User: The target is dihydrofolate reductase from Ruminococcus: MNLIAAVDGAWHIGLGSRTAYYLPQDLHHFRRLTYGGVVVMGRKTFETLPHPLEGRVNLVLSRCMQPRPDIVLCRELSLLPGMLRSMENRPVWAIGGAEIYRLLLPYCTCAHMTYTERIYPADCTFPTPLPALGWMLESEEPVPDTNGEFQFRVYRNPAPKTLA

The starting nanobody, numbered sequentially, is: ELQLVESGGGLVQAGGSLTVSCAASGRALSLYNNGWSRQAPGKERELVAVITVDGILKYADTVKGRFTISRDNAKNTLYLQMNSLKPEDTAMYYCAAQTAGPRVRAYWGQGTQVTVSG

Backbone model:
Amino acid sequence: MNLIAAVDGAWHIGLGSRTAYYLPQDLHHFRRLTYGGVVVMGRKTFETLPHPLEGRVNLVLSRCMQPRPDIVLCRELSLLPGMLRSMENRPVWAIGGAEIYRLLLPYCTCAHMTYTERIYPADCTFPTPLPALGWMLESEEPVPDTNGEFQFRVYRNPAPKTLA
Amino acid sequence: ELQLVESGGGLVQAGGSLTVSCAASGRALSLYNNGWSRQAPGKERELVAVITVDGILKYADTVKGRFTISRDNAKNTLYLQMNSLKPEDTAMYYCAAQTAGPRVRAYWGQGTQVTVSG
Repeated sequence: MNLIAAVDGAWHIGLGSRTAYYLPQDLHHFRRLTYGGVVVMGRKTFETLPHPLEGRVNLVLSRCMQPRPDIVLCRELSLLPGMLRSMENRPVWAIGGAEIYRLLLPYCTCAHMTYTERIYPADCTFPTPLPALGWMLESEEPVPDTNGEFQFRVYRNPAPKTLA
Repeated sequence: ELQLVESGGGLVQAGGSLTVSCAASGRALSLYNNGWSRQAPGKERELVAVITVDGILKYADTVKGRFTISRDNAKNTLYLQMNSLKPEDTAMYYCAAQTAGPRVRAYWGQGTQVTVSG
């Protein structure tokens, strides 16, 4: 599966329920990569959305959340492989928050990270900076119209586990 | 500036063994995460082995138990020992060195060809 996130120079991922900066290019990048796939998120991340993400299967991992007709509810991680197999080999994206990243990171082959060296106010941090886990940067390119302040990065996991 | 040069590629029969090397100059490899990636014609690049700055070894499932990454700091050289080679291992093999900090600087070699026949 894939991971997608936005991190700053200290690997912060948010303040409250959103990033500390406005970057519409990242919203388009996120949609372009995840559209037509399965997005896996926690309850708190889902509750920040005004509605489920259009054109994607919204899978929410939560023990206590009430069922809804507009999402796929997964009550525990052990059920996830079976649910994903039923979804016609759609690309799978872990989209947060921090707990979902922590749970799924070992099973991700690739991480798409929107990155800036600048450090912003935050109350939430990515579980562990990927280079410290031996993930290798595969590519990076500047985000348009940001004077090089932001980069779209792809990291590769050297030893992804199988989710089973 | 860190420069990387791979060598030791060649033709080998299926079931055979081969060691590829990556000689580094300009800076010590031990300051970086080091890795081997490979790319076969028409396929995406695959990260096959990593030795972290802290000495932790990681392998892709496709090579686990057959390939061994190692580093000789005195020679400033990274190795990939490849055993039980399969035709699927045929690829250009690239050495990489990357900073382990939040800001990543990445260096790649030009590659060395490994061809497994049979």

All structures and binding effects here are predictions from modelled interfaces, not measurements.

The first trial gives the binder arginine in place of Gly35 in CDR1 and lysine in place of Gly101 in CDR3. What happens?

Model: The pair is predicted to impair binding severely. The glycines only graze the target, at Met136 and Pro131 respectively, and the variant cannot be placed reliably. Long, charged side chains may fit poorly beside these nonpolar residues. The starting nanobody remains the working design.

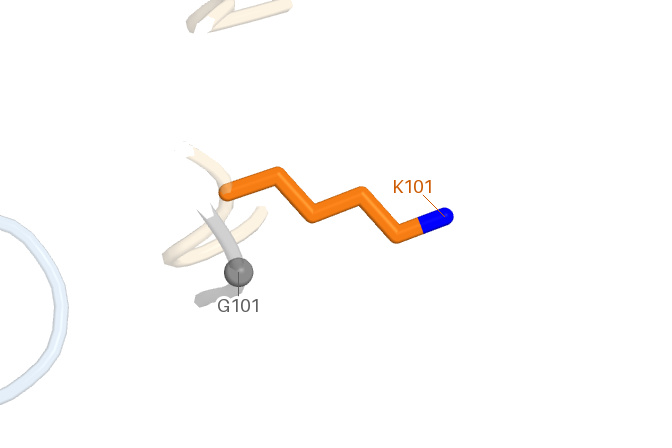
Lysine in place of Gly101 is overlaid on the earlier pose, with old in gray, new in orange and no target residue (otherwise blue) near enough to draw. The close-ups each come from a single predicted structure, whose polar contacts are dashed; a bond that most other predictions lack is treated as absent in the text.

User: What about glutamate in place of Pro102, in CDR3?

Model: Predicted binding is greatly reduced, so proline stays. It lightly touches the target's Gly9, Trp11 and Tyr115, whereas glutamate yields no dependable pose. A negative charge may be unwelcome against this largely aromatic patch.

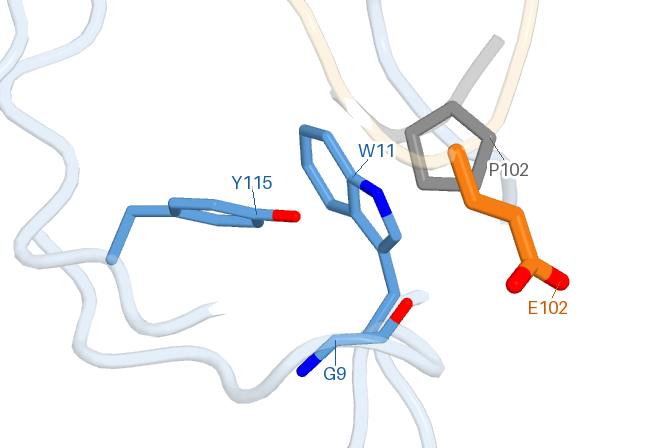
Glutamate in place of Pro102 is shown with target Gly9, Trp11 and Tyr115.

User: And tyrosine in place of both Lys58 in CDR2 and Arg103 in CDR3?

Model: This variant underperforms badly in silico and is dropped. Lys58 hydrogen-bonds to the target's Leu133 backbone and rests against its Pro158, while Arg103 skims its Tyr115 and Glu117. With no trustworthy pose for the variant, the contacts cannot say which ring is responsible.

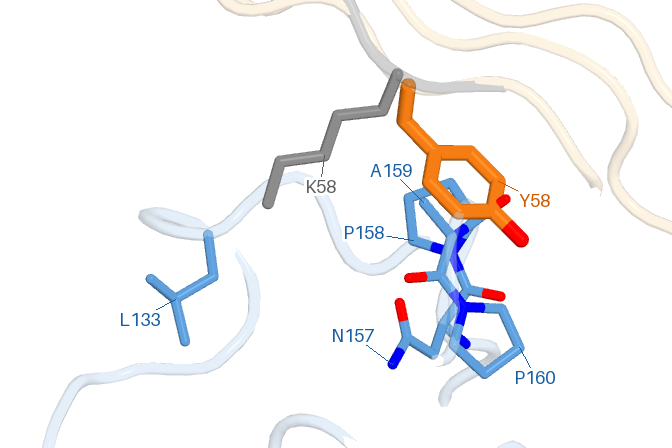
Tyrosine in place of Lys58 is overlaid on the earlier pose near target Leu133, Pro158 and Ala159.

User: How about leucine in place of Lys58, with tyrosine in place of Pro102?

Model: Together they are predicted to improve binding, and both enter the working design. Leu58 gives up the lysine's hydrogen bond but stays against target Pro158. Tyr102 lies against the target's Ala10, Trp11 and Pro129, and its backbone hydrogen-bonds to Trp11. Elsewhere, binder Gln98 gains a bond to the target's Trp135 backbone and stops packing against target Leu137, which binder Ala106 now meets. The tyrosine ring plausibly covers its patch better than proline does, though neither edit is tested alone.

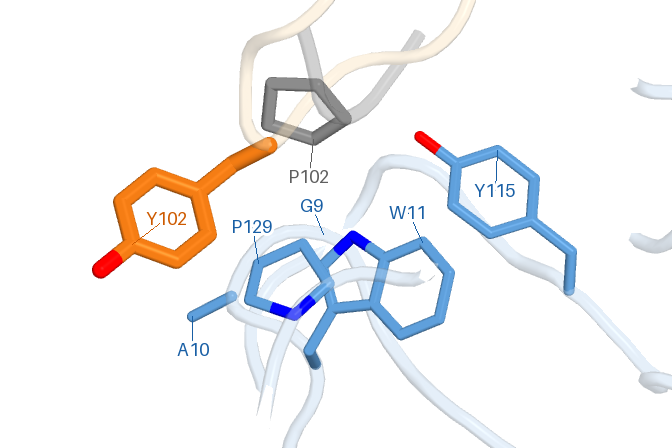
Tyrosine in place of Pro102 is shown with target Ala10, Trp11 and Pro129.

User: What does methionine in place of Gln98, in CDR3, do?

Model: It is expected to reduce affinity sharply, so glutamine stays. Gln98 hydrogen-bonds to the target backbone at Trp135 and Leu137 and leans on target Met136. Methionine is similar in size but lacks the amide, which may explain why no convincing pose emerges.

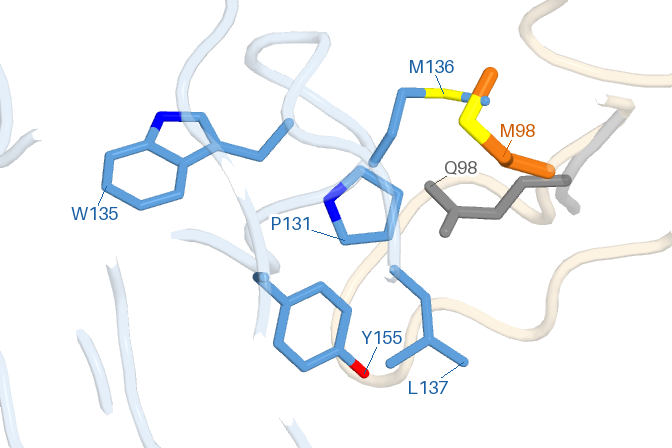
Methionine in place of Gln98 is overlaid on the earlier pose near target Trp135, Met136 and Leu137.

User: Suppose CDR3 takes leucine in place of Arg103 and tyrosine in place of Val104?

Model: That is predicted to be strongly deleterious, and neither edit is kept. In the working design, Arg103 forms a salt bridge with target Glu117 and hydrogen-bonds to its backbone. Val104 nestles against the target's Pro131 and Leu137, with its own backbone bonded to target Arg153. The variant has no reliable placement. Leucine cannot form the salt bridge, and tyrosine may be too large for the valine's niche.

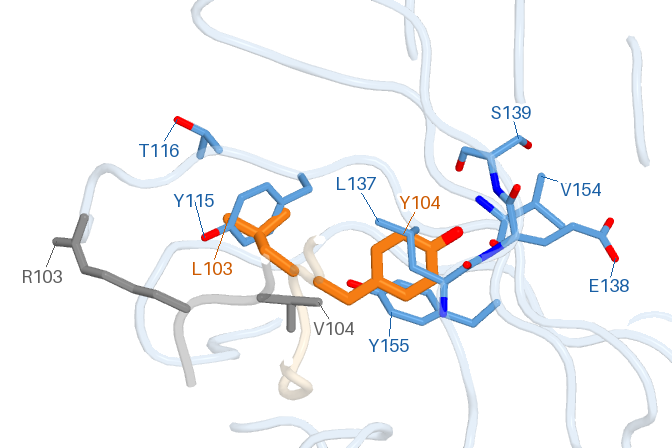
Leucine in place of Arg103 and tyrosine in place of Val104 are overlaid on the earlier pose near target Tyr115, Leu137 and Tyr155.

User: What about glycine in place of Ala97, also in CDR3, and lysine in place of Arg103?

Model: This pair outperforms the working design in silico and is carried forward. Neither residue at position 97 contacts the target steadily, and Lys103 loses the arginine's bonds, merely brushing target Tyr115 and Glu117. The gains lie elsewhere: binder Glu44 forms a salt bridge with target Arg156, and the binder's Arg45 and Ala96 meet the target's Glu138 and Met136, respectively. Glycine's flexibility might let the binder settle differently, but contacts at the edited positions do not explain the result.

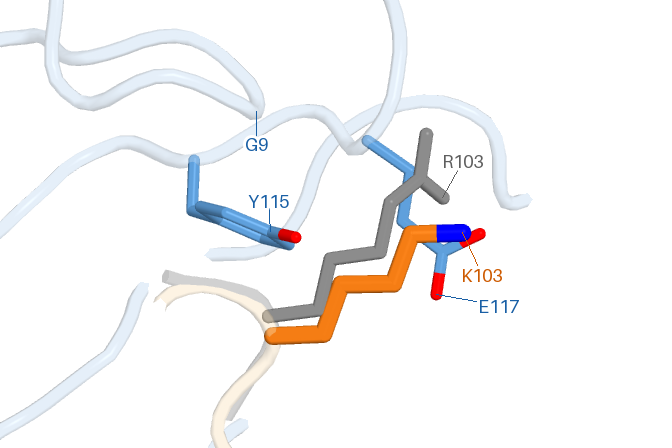
Lysine in place of Arg103 is shown with target Gly9, Tyr115 and Glu117.

User: And tryptophan in place of Ala96 with valine in place of Gln98, both in CDR3?

Model: Predicted binding is reduced drastically, and the pair is discarded. Both original residues sit against target Met136, and the variant finds no credible pose. Tryptophan may crowd that spot, while valine cannot reproduce the glutamine's side-chain hydrogen bonds.

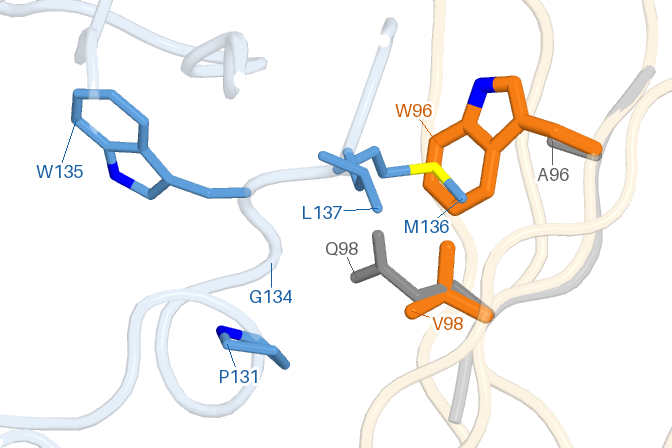
Tryptophan in place of Ala96 and valine in place of Gln98 are overlaid on the earlier pose near target Trp135, Met136 and Leu137.

User: How does asparagine in place of Gln98 fare?

Model: It is expected to enhance affinity and joins the working design. Asn98 loses the bond to target Trp135 but keeps the Met136 contact and the bond to the Leu137 backbone, and it also packs against Leu137. Binder Trp108 trades its own bond to that backbone for contact with target Glu138, and binder Ala96 leaves Met136. The shorter amide seems to fit this target strand more snugly while still hydrogen-bonding to it.

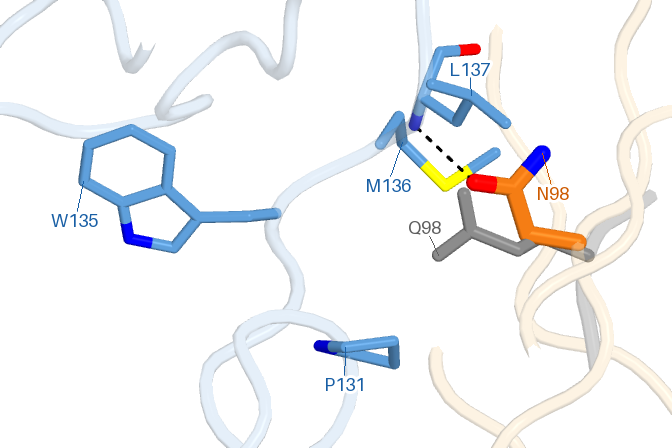
Asparagine in place of Gln98 is shown with target Trp135, Met136 and Leu137.

User: What about phenylalanine in place of the neighbouring Thr99?

Model: The edit is predicted to impair binding greatly, so threonine stays. Thr99 only grazes target Pro131, and the phenylalanine finds no lasting partner. Binder Trp108 gains a bond to the target's Glu138 backbone, but binder Tyr102 loses its hold on target Trp11 and Pro129. The added bulk probably disturbs the way CDR3 presents that tyrosine.

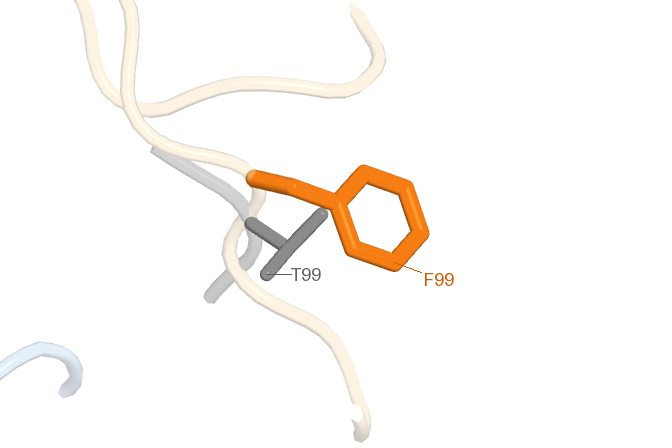
Phenylalanine in place of Thr99 is shown, with no target residue near enough to draw.

User: What if arginine returns in place of Lys103?

Model: Predicted binding is essentially unchanged, and the working design keeps lysine. Both side chains just skim target Tyr115 and Glu117, and the earlier salt bridge does not return. This suggests that Gly97 mattered more than Lys103 when they came in together, although position 98 has changed since.

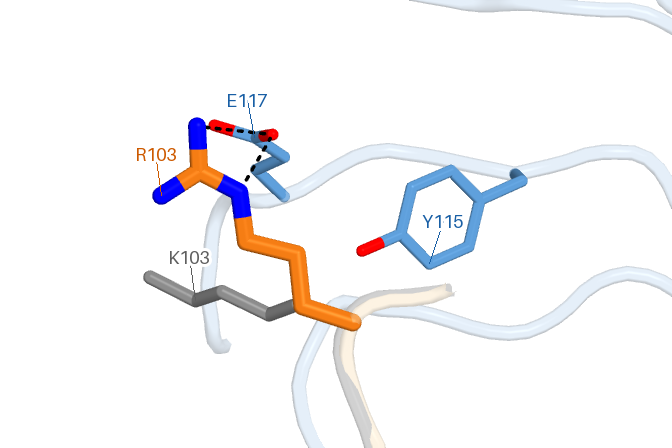
Arginine in place of Lys103 is shown with target Tyr115 and Glu117.

User: How about tyrosine in place of Asn33 in CDR1 and serine in place of Val50 in CDR2?

Model: In silico, the variant underperforms by a wide margin and is set aside. Asn33 hydrogen-bonds to the target's Pro131 backbone, and Val50 covers its Gly134, Met136 and Pro158. No reliable complex is modelled after the edits. The ring may not fit where the small amide does, and serine offers less nonpolar surface, so either could be responsible.

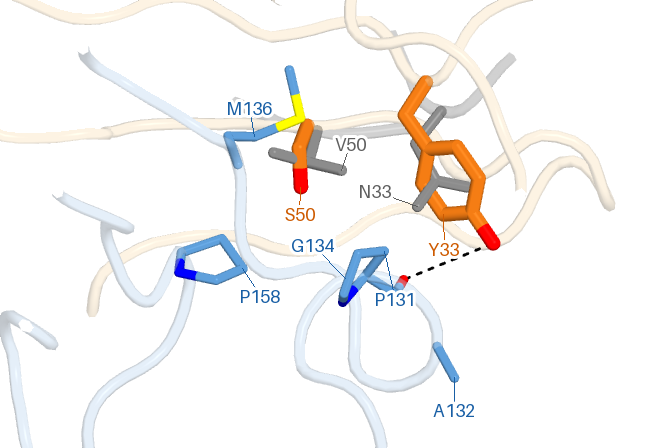
Tyrosine in place of Asn33 and serine in place of Val50 are shown with target Pro131, Met136 and Pro158.

User: And arginine in place of both Tyr59 in CDR2 and Asn98?

Model: These edits are predicted to be highly deleterious and are not adopted. Tyr59 has only glancing contact with target Pro158 and Ala159, whereas Asn98 grips the target's Met136 and Leu137. The variant's pose is uncertain. Arginine is probably too long for the asparagine's site, though the edit at 59 may contribute.

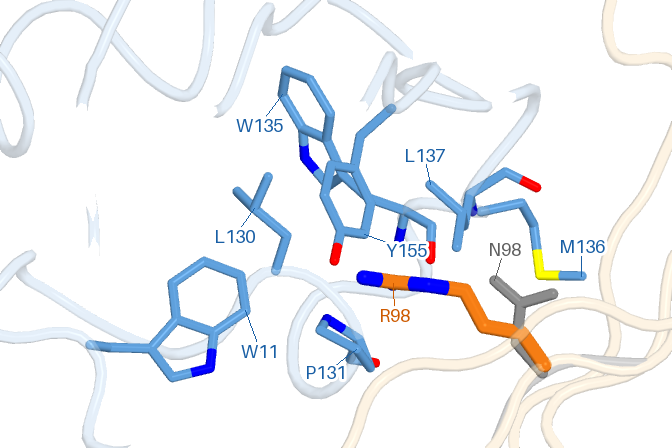
Arginine in place of Asn98 is overlaid on the earlier pose near target Trp135, Met136 and Leu137.

User: What comes of asparagine in place of both Gly101 and Val104?

Model: The pair is expected to reduce affinity greatly, leaving the working design as it is. Asn101 lacks even the glycine's faint contact with target Pro131. Asn104 still touches Pro131 and keeps its backbone bond to target Arg153, but it exchanges the valine's packing against target Leu137 and Tyr155 for a hydrogen bond to Tyr155. That bond may not repay the lost nonpolar contact, and the loop may also need glycine's flexibility.

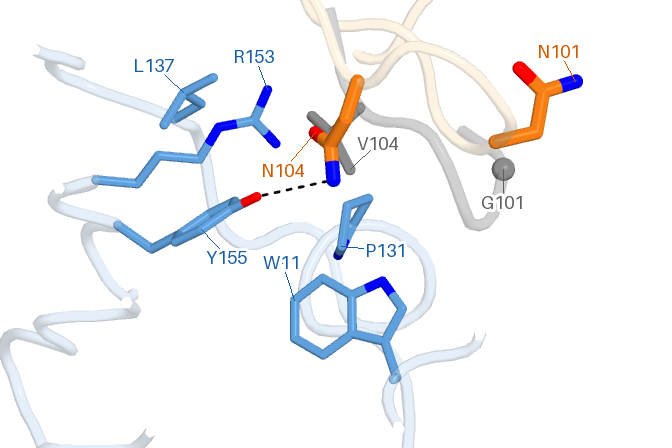
Asparagines in place of Gly101 and Val104 are shown with target Pro131, Leu137, Arg153 and Tyr155.

User: What about glutamine in place of Asn98 and proline in place of Tyr102?

Model: Predicted binding is reduced, so neither reversion is kept. Gln98 regains its bond to the target's Trp135 backbone, and binder Trp108 its bond to the Leu137 backbone. Pro102, however, makes only light contact where tyrosine holds target Trp11 and Pro129. The result agrees with the earlier trials at these positions without separating the two edits.

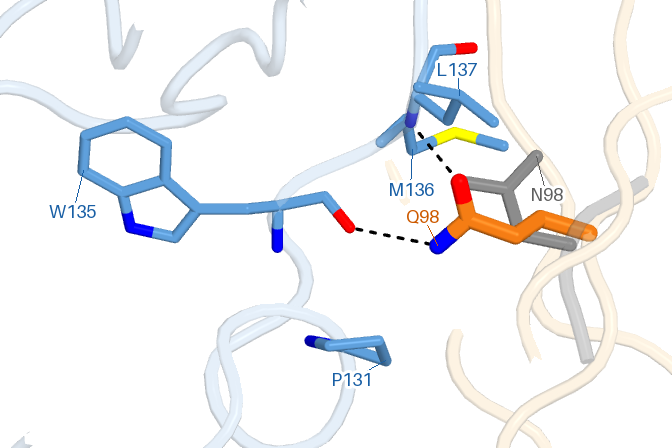
Glutamine in place of Asn98 is shown with target Trp135, Met136 and Leu137.

User: Which design is best overall, and what does this target want?

Model: The best is the working design, carrying Leu58, Gly97, Asn98, Tyr102 and Lys103, with predicted binding far better than the start's and a confidently modelled interface: ELQLVESGGGLVQAGGSLTVSCAASGRALSLYNNGWSRQAPGKERELVAVITVDGILLYADTVKGRFTISRDNAKNTLYLQMNSLKPEDTAMYYCAGNTAGYKVRAYWGQGTQVTVSG

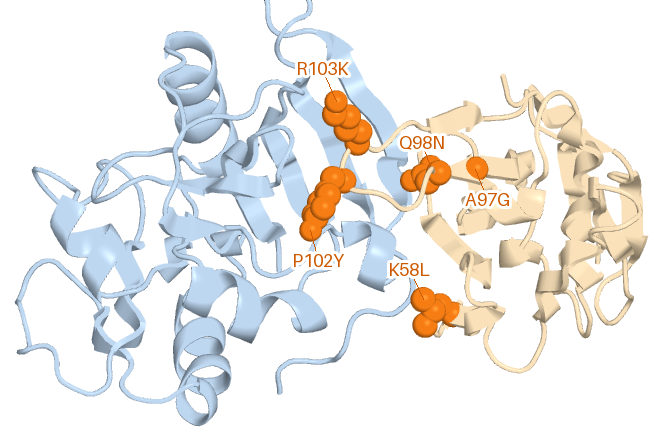
The final complex shows the target in pale blue, the binder in pale orange and the side chains that differ from the start as orange spheres.

The predictions favor a largely nonpolar interface secured by hydrogen bonds to the target's backbone. At its centre, binder position 98 does best with an amide, preferably asparagine, against target Met136 and Leu137, while binder Asn33 bonds to target Pro131. The binder's aliphatic Leu47, Val50 and Leu58 gather around target Pro158, and its compact Val104 and Ala106 cover Leu137. An aromatic ring at binder position 102 appears to suit target Trp11 and Pro129, and the framework's Arg45 and Trp108 meet target Glu138.

In CDR3, the predictions favor keeping positions 97, 99 and 101 small, and they accept lysine or arginine at 103. They argue against removing the amide at 98, adding a bulky ring at 99 or placing a negative charge at 102. With less certainty, because those edits come in pairs, they also discourage large side chains at 33, 35, 96 and 104 and polar ones at 50 and 104.